The target is a DUF559 domain-containing protein from Flavobacteriaceae.

Target sequence: MRNHHILPYSPAARDLSRRLRKNPTKAEIKFWNLVKSSDLNIVLRRQMPILDYVVDFYIKEVGLAIEIDGKYHDHQFLEDATRQGRIEKLGVRFMRFSNDDVLNQPFKVLDDLKCRIDELRAT

Starting antibody Fv, with heavy and light chains each numbered sequentially: VH: QVQLQESGGGLVNLGGSMTLSCVASGFDIGKSWMSWVRQTPEKTLELVAAISPGDDVTYYPDTLKGRVTISRDNAKKTLYLQMSSLNFEDTALYYCARYNVFNPQNEYWGQGTTVTVSS VL: DIELTQSPPSLPVSLGDQVSISCRSSQSLLLSSGDNMLHWYLQKPGQSPKLVIYKASNRASGVPDRFSGSGSGTDFTLKISRVAAEDLGLYFCSQGATPLRTFGSGTKLEIK

In silico complex, binder last:
């Protein structure tokens, strides 16, 4: 690793991150345990603060933010696009899974994640 | 070495209940996908229940929901199957199995325990 | 649930024959990785099922090269090019694409 950049975040995002870690959704718990029990050779971080925002999961090795879709994050489309665009300017990539896929299609979720990680490592 | 040993089978009355056990060694059952698979006298294989690693989310075929329960006790290294409202179609050889999604060659089956439902 | 339709139910053979077993899935078993989550098992009398072919076309460790698997998506075939005595028994296809794994009805490979 040639440069040890720390992604910037606000004190408000840090405080939100701490609260969200204490109250994970069922799908977030499931995703965490799926990845931890798999041999993907990555470090998964939960509720990662970035700028004024928190992403559900982050994989530093490949710069990948992962969002688990839930009704508690159901906001205006424009605000979501602005948030993602600002985070992507830092070199972060995004991947999204639905709650239903995480809970009911776990093997598809793991396979899709593995493919994305392998793709990012090849670039 | 991975070993799975089922027990708790036998004769049971129609409408009755029973619990099967599977003692595991050589791996951490809390970090593995575990399942119960049964084989009928006609040799048909059927998944009865599965349980995910870590969070113990359970999966059941629609035909068995409400009358079977899979669980595990990680400290005892034991997987359980509870069955109720038993009928003649539940007569089978019940296998305990470990499944690996990305590497199916790391799949292991026990020797099975027989359940016979009689009137 | 993902249904698997396996045929034929019985294959009476002579040693040295070439045989094929078919398995059709009600849903695609192809994942984004290109893996087909269809597996083949052989069960010999008094034994639990043993993996022969995994992910449609990969031979399990110790399985001779006379065994081959093919197919993608919904249609899959197991071939045995020169049946040996140790190949006799009950064959199952199975899908591992979901936690609710399902099995084909079986094919008995036996001497005629």
């Amino acid at each position: 690793m040639r440069n040890h950049h720390i992604l910037p975040y606000s004190p408000a995002a840090r405080d939100l991150s701490r609260r969200l870690r204490k109250n994970p959704t069922k799908a977030e718990i499931k995703f965490w345990n799926l990845v931890k029990s798999s041999d993907l050779n990555i470090v998964l971080r939960r509720q990662m603060p970035i700028l004024d925002y928190v992403v559900d999961f982050y994989i530093k090795e490949v710069g990948l933010a992962i969002e688990i879709d839930g009704k508690y994050h159901d906001h205006q489309f424009l605000e979501d696009a602005t948030r993602q665009g600002r985070i992507e300017k830092l070199g972060v990539r995004f991947m999204r899974f639905s709650n239903d896929d995480v809970l009911n299609q776990p093997f598809k979720v793991l396979d899709d994640l593995k493919c994305r990680i392998d793709e990012l490592r090849a670039t | 070495q991975v070993q799975l040993q089922e027990s708790g089978g036998g004769l049971v009355n129609l409408g009755g209940s029973m619990t099967l056990s599977c003692v595991a060694s050589g791996f951490d059952i809390g970090k593995s996908w575990m399942s119960w698979v049964r084989q009928t006298p006609e040799k048909t294989l059927e998944l009865v229940a599965a349980i995910s690693p870590g969070d113990d989310v359970t999966y059941y075929p629609d035909t068995l929901k409400g009358r079977v329960t899979i669980s595990r006790d990680n400290a005892k290294k034991t997987l359980y199957l509870q069955m109720s409202s038993l009928n003649f179609e539940d007569t089978a050889l019940y296998y305990c199995a470990r499944y690996n999604v990305f590497n199916p060659q790391n799949e292991y089956w026990g020797q099975g325990t027989t359940v016979t439902v009689s009137s | 649930d993902i249904e698997l339709t396996q045929s034929p139910p019985s294959l009476p053979v002579s040693l040295g024959d070439q045989v094929s077993i078919s398995c059709r899935s009600s849903q695609s078993l192809l994942l984004s990785s290109g893996d087909n989550m269809l597996h083949w098992y052989l069960q010999k009398p008094g034994q639990s099922p043993k993996l022969v072919i995994y992910k449609a076309s990969n031979r399990a460790s110790g399985v001779p090269d006379r065994f081959s698997g093919s197919g993608s998506g919904t249609d899959f075939t197991l071939k045995i090019s020169r049946v040996a005595a140790e190949d006799l028994g009950l064959y199952f296809c199975s899908q591992g694409a979901t936690p609710l794994r399902t099995f084909g009805s079986g094919t008995k490979l036996e001497i005629k």

Every structure and outcome here reflects a prediction model's view of the interface, not a lab measurement.

## Trial 1: Light P99T

Q: Does light P99T improve binding, or is it a liability?

A: It's a predicted liability, so the starting design remains the reference. In CDR-L3, proline and threonine both rest against target P106 and F107, so the contacts don't explain the drop.

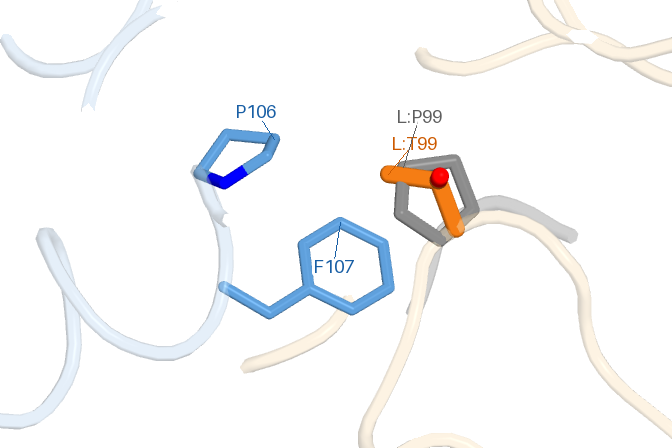
Light P99T beside target P106 and F107, with the old side chain gray, the new one orange and target residues blue. The close-ups each come from a single predicted structure, whose polar contacts are dashed; the description keeps to bonds found in a majority of the models.

## Trial 2: Heavy V57Q + light L31N + light S32R

Q: Up, down or flat: where does heavy V57Q + light L31N + light S32R take binding?

A: Far down, in the prediction, and the reference stays. Heavy Q57 in CDR-H2 gains hydrogen bonds to target K30 and the L103 backbone. In CDR-L1, N31 adds a hydrogen bond to target D111, while R32 replaces serine's hydrogen bond to target D112 with a salt bridge. The arginine also sits near target K108, so repulsion may contribute, though no mutation is isolated.

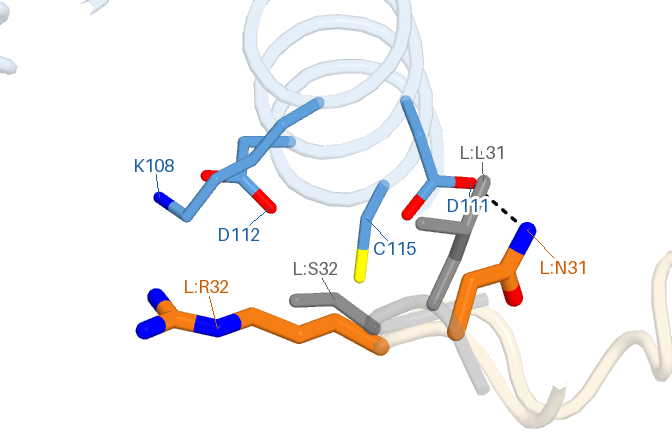
Light S32R and L31N with target K108, D111, D112 and C115.

## Trial 3: Light L31T + M37L + T98S

Q: Should I worry that light L31T + M37L + T98S might wreck binding?

A: No, binding is predicted to improve, and this becomes the reference. In CDR-L1, L31 lay against target D111, whereas T31 touches target K108 and hydrogen-bonds to D112. Light L37 also reaches target K108, where methionine had no lasting contact. S98 in CDR-L3 stays marginal. A small hydroxyl group plausibly suits this charged helix better than leucine, but the mutations share the credit.

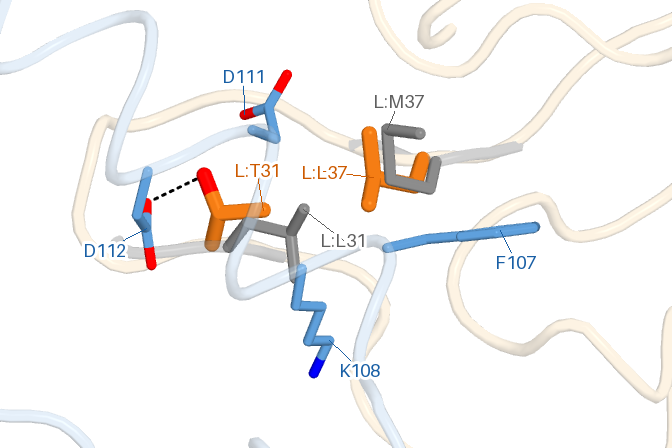
Light L31T and M37L with target F107, K108, D111 and D112, the old binder laid onto the new pose.

## Trial 4: Light S33G

Q: Does light S33G reduce affinity for the target?

A: No, predicted affinity holds steady, and the reference is unchanged. This CDR-L1 position loses its side-chain hydrogen bond to target D112 and its contact with C115, but keeps its backbone bond. New hydrogen bonds from light T31 and S32 may compensate.

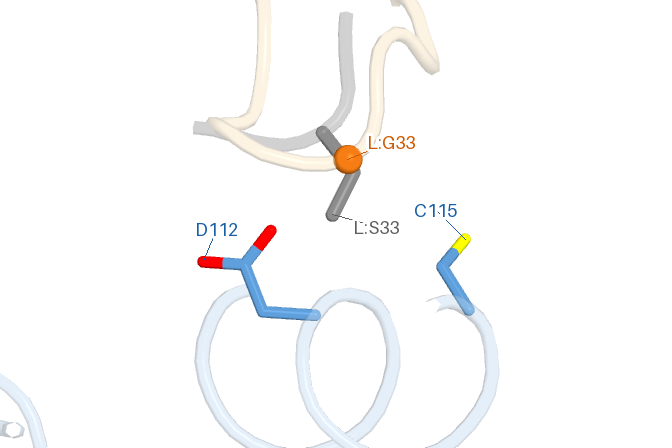
Light S33G with target D112 and C115.

## Trial 5: Light L30E + T31H + A97E

Q: Does light L30E + T31H + A97E affect binding?

A: It seems to: predicted binding weakens sharply, and the reference stays. The variant has no reliable placement on the target, so its contacts are unknown. The original residues, in CDR-L1 and CDR-L3, all lie near target K108. Glutamates might seem a match for lysine, but larger side chains at light 31 and 97 may crowd the site.

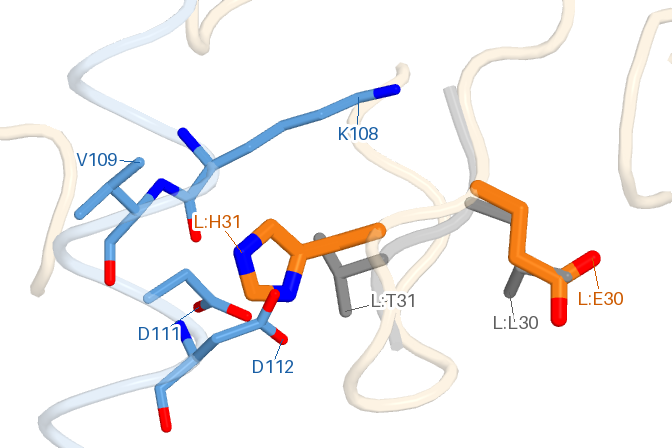
Light T31H and L30E laid onto the earlier design's pose, with target K108, V109, D111 and D112.

## Trial 6: Light L29T

Q: Is light L29T an improvement or a liability?

A: A liability, by prediction, so leucine stays. Both residues only graze the target, but elsewhere light S28 loses its backbone hydrogen bond to target K108 and light S33 its side-chain bond to target D112, while other contacts form. Leucine may help by holding CDR-L1 in shape.

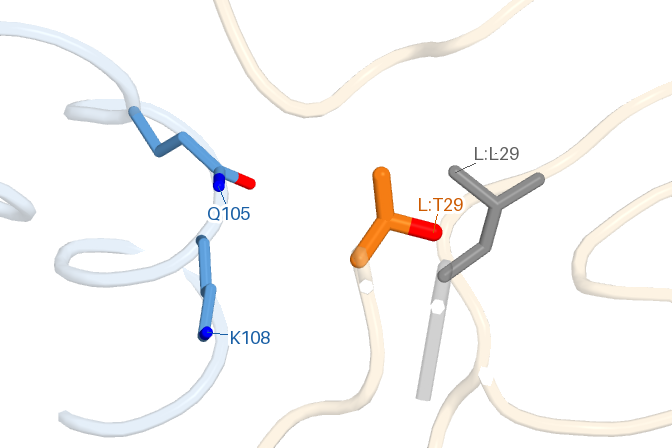
Light L29T with target Q105 and K108.

## Trial 7: Light A97D

Q: Up, down or flat: what does light A97D do to binding?

A: Down, as modelled, so alanine stays. In CDR-L3, alanine nestles against target K108. Aspartate makes a backbone-to-backbone hydrogen bond there but no salt bridge, and light S28 loses its bond to that lysine. The site may be a poor place for an unpaired charge.

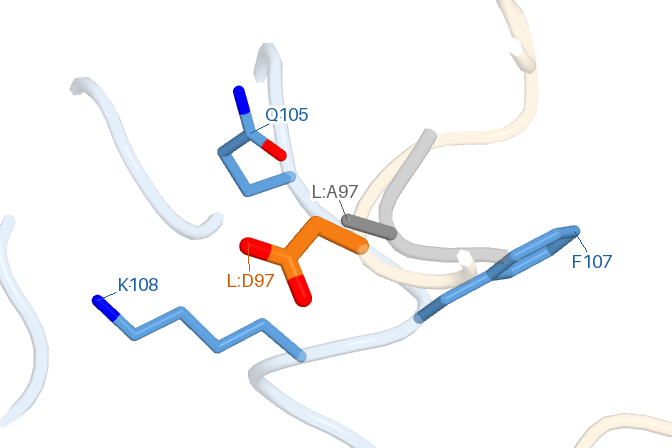
Light A97D with target Q105, F107 and K108.

## Trial 8: Heavy Y99Q + light S32P + light D35Y

Q: I'm worried heavy Y99Q + light S32P + light D35Y might hurt binding. Should I be?

A: Yes, binding is predicted to worsen, and the reference holds. Heavy Y99 in CDR-H3 presses against target F107, which glutamine hardly reaches. In CDR-L1, P32 touches target D112 but lacks serine's backbone hydrogen bond, and Y35 contacts target C115 instead of D111. Losing either the aromatic contact or the backbone bond could be costly.

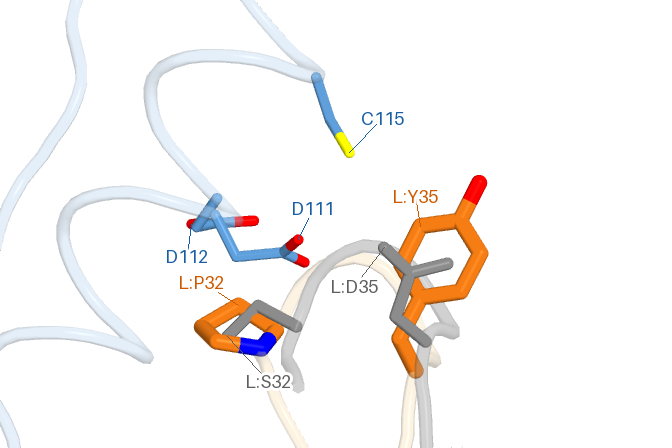
Light D35Y and S32P with target D111, D112 and C115.

## Trial 9: Heavy F102E + light S32D + light G96T

Q: Does heavy F102E + light S32D + light G96T reduce affinity?

A: Yes, predicted affinity falls steeply, and the reference stays. No dependable bound structure emerges. In the reference, heavy F102 in CDR-H3 sits among target S38, L40, L110 and K114, a partly greasy patch likely to disfavor glutamate. Light S32D would put an acid beside target D112, and light G96T adds bulk near target F107. Their effects can't be separated.

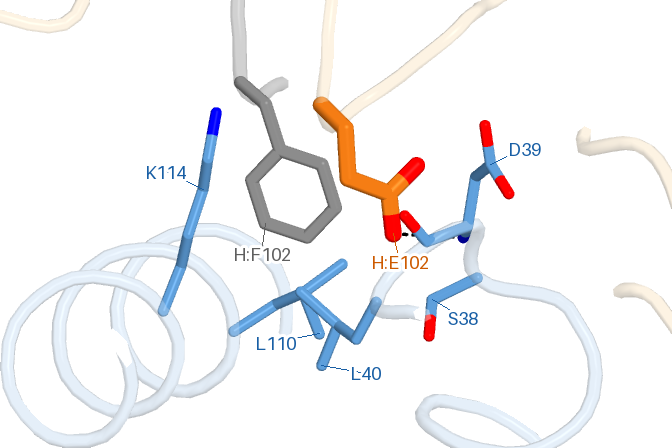
Heavy F102E with target S38, D39, L40, L110 and K114.

## Trial 10: Light D35H

Q: Does light D35H change how well the antibody binds?

A: It seems to: predicted binding improves, making this the new reference. In CDR-L1, aspartate held a negative charge close to target D111. Histidine keeps the contact and hydrogen-bonds to that acid, so relief of repulsion is a likely explanation. The light chain also gains contacts with target Q105 and K108, while heavy D55 gives up its salt bridge to target K30.

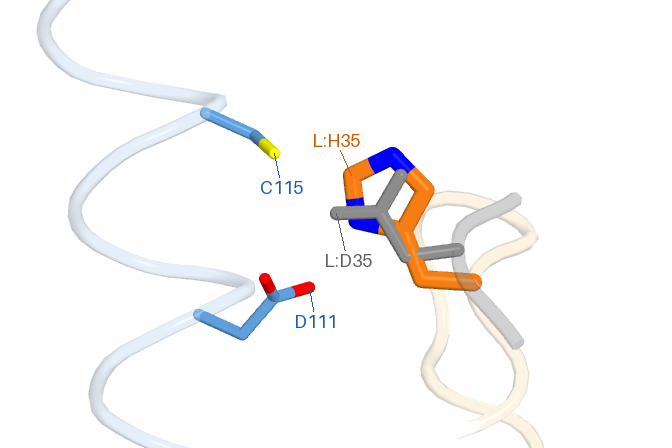
Light D35H with target D111 and C115.

## Trial 11: Light L30V

Q: Does light L30V help binding, or is it a liability?

A: Neither; it's predicted to be neutral, and leucine stays. This CDR-L1 position hydrogen-bonds to target K108 through its backbone, which valine does too.

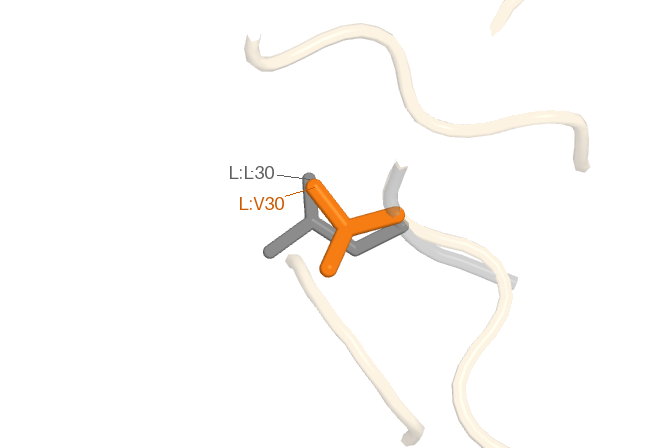
Light L30V, with no target residue close enough to be drawn.

## Trial 12: Light S32N

Q: Is binding up, down or flat with light S32N?

A: Flat, as computed, so serine stays. Asparagine preserves the CDR-L1 backbone hydrogen bond to target D112 and also leans against that residue, to no evident benefit.

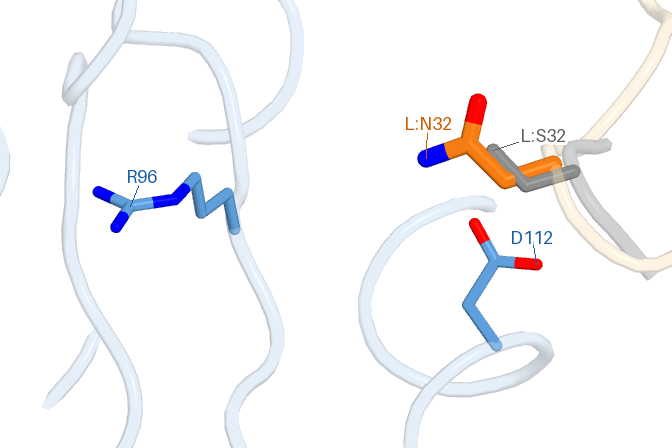
Light S32N with target R96 and D112.

## Trial 13: Light G96L

Q: Should I worry that light G96L might wreck binding?

A: No, predicted binding is about the same, and the reference keeps glycine. Leucine extends from CDR-L3 onto target F107, which glycine only brushes. There appears to be room here, but little reward for filling it.

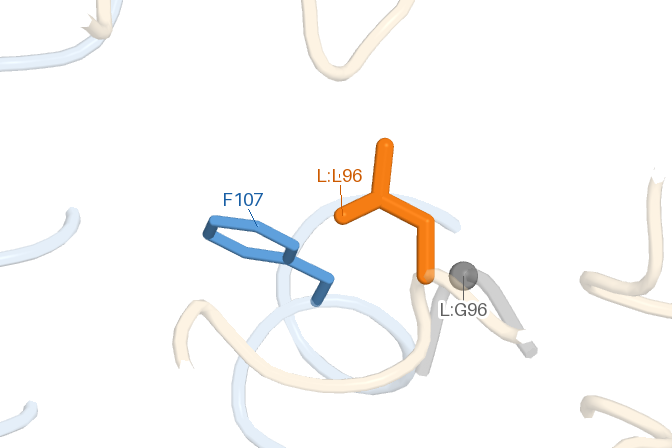
Light G96L with target F107.

## Trial 14: Heavy K31N + light S32N + light P99T

Q: Does heavy K31N + light S32N + light P99T lower affinity?

A: No, modelled affinity seems steady, and the reference is unchanged. Heavy 31 in CDR-H1 has no lasting target contact either way, and light N32 keeps the backbone bond to target D112. Light T99 holds target F107 but loses P106. P99T hurt the starting design, so its cost apparently depends on the surrounding sequence.

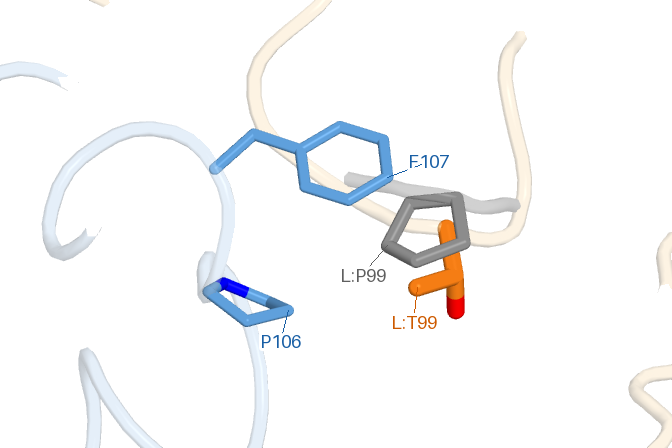
Light P99T with target P106 and F107.

## Trial 15: Heavy W33R

Q: Does heavy W33R affect binding?

A: It isn't predicted to, and tryptophan stays. Both side chains reach from CDR-H1 to lie against target F107. Arginine's long stem and flat tip may stand in for the ring.

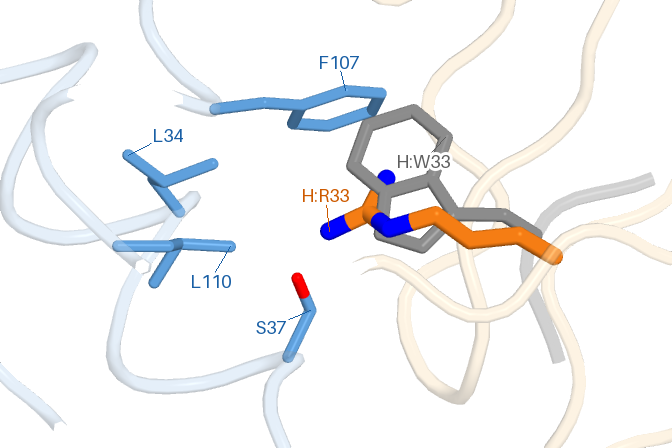
Heavy W33R with target L34, S37, F107 and L110.

## Trial 16: Heavy V57D + light G96A + light P99V

Q: Does heavy V57D + light G96A + light P99V improve binding, or is it a liability?

A: It's a predicted liability, and the reference holds. Heavy D57 in CDR-H2 gains a salt bridge to target K30, while light A96 and V99 keep much the same contacts as before. Elsewhere, the light chain loses contacts with target Q105, K108 and D111. Those losses may outweigh the bridge, though the responsible mutation is unclear.

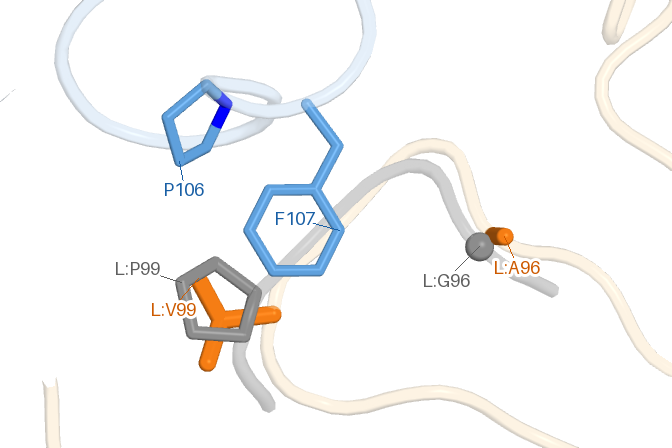
Light P99V and G96A with target P106 and F107.

## Trial 17: Heavy Y99A + light S98K + light P99A

Q: Up, down or flat: how does heavy Y99A + light S98K + light P99A fare?

A: Predicted binding goes far down, and the reference stays. Both alanines lose hold of target F107, while light K98 settles against target Q105. Light Q27 and S28 also lose hydrogen bonds to the target. Stripping the side chains around target F107 is a plausible cause, though no mutation is tested alone.

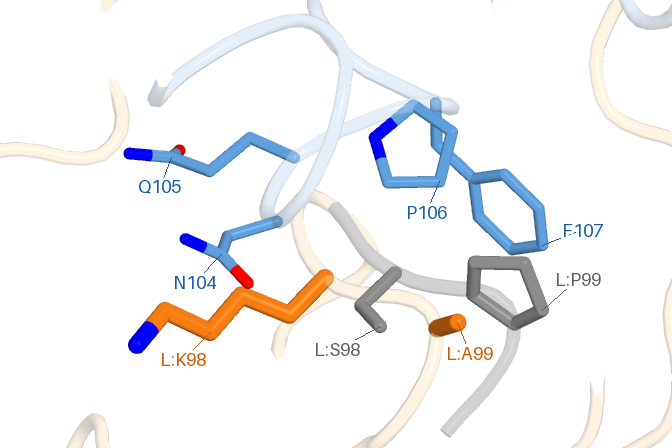
Light S98K and P99A with target N104, Q105, P106 and F107.

## The final design

The best design carries light L31T + D35H + M37L + T98S. It is predicted to bind far better than the start, with a confidently modelled interface.

Final sequence: VH: QVQLQESGGGLVNLGGSMTLSCVASGFDIGKSWMSWVRQTPEKTLELVAAISPGDDVTYYPDTLKGRVTISRDNAKKTLYLQMSSLNFEDTALYYCARYNVFNPQNEYWGQGTTVTVSS VL: DIELTQSPPSLPVSLGDQVSISCRSSQSLLTSSGHNLLHWYLQKPGQSPKLVIYKASNRASGVPDRFSGSGSGTDFTLKISRVAAEDLGLYFCSQGASPLRTFGSGTKLEIK

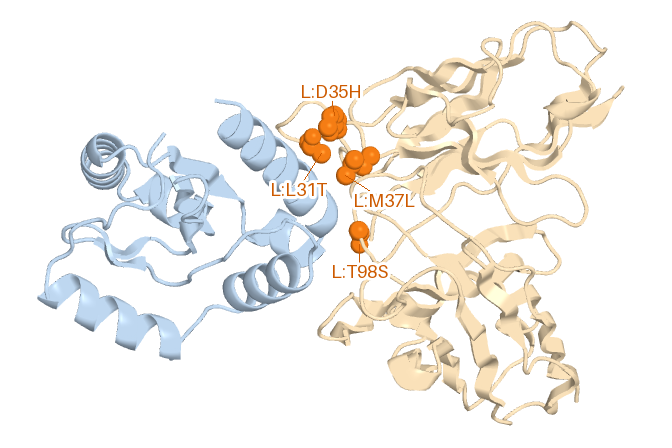
The final complex, with the target pale blue, the binder pale orange and side chains that differ from the start as orange spheres.

## What this target wants

The predictions favor nonpolar cover around target P106, F107 and L110, supplied by heavy Y99, V101 and F102 and light P99. Every variant replacing heavy Y99 or F102 fares worse, though always alongside other mutations. Heavy 33 and light 96 are more forgiving, accepting arginine and leucine respectively.

Along target K108, D111 and D112, they favor hydrogen-bonding partners in CDR-L1. Histidine in place of aspartate at light 35 is the one gain traced to a single mutation, while threonine at light 31 and leucine at light 37 belong to a successful combination. Much of this loop's contact runs through its backbone, which may be why modest swaps at light 30, 32 and 33 are tolerated. Leucine at light 29 and a small alanine at light 97 are worth keeping.

The predictions argue against acids facing target D111 or at light 97, and against thinning the cover on target F107. They also give no reason to chase a salt bridge to target K30 at the expense of the light chain's contacts.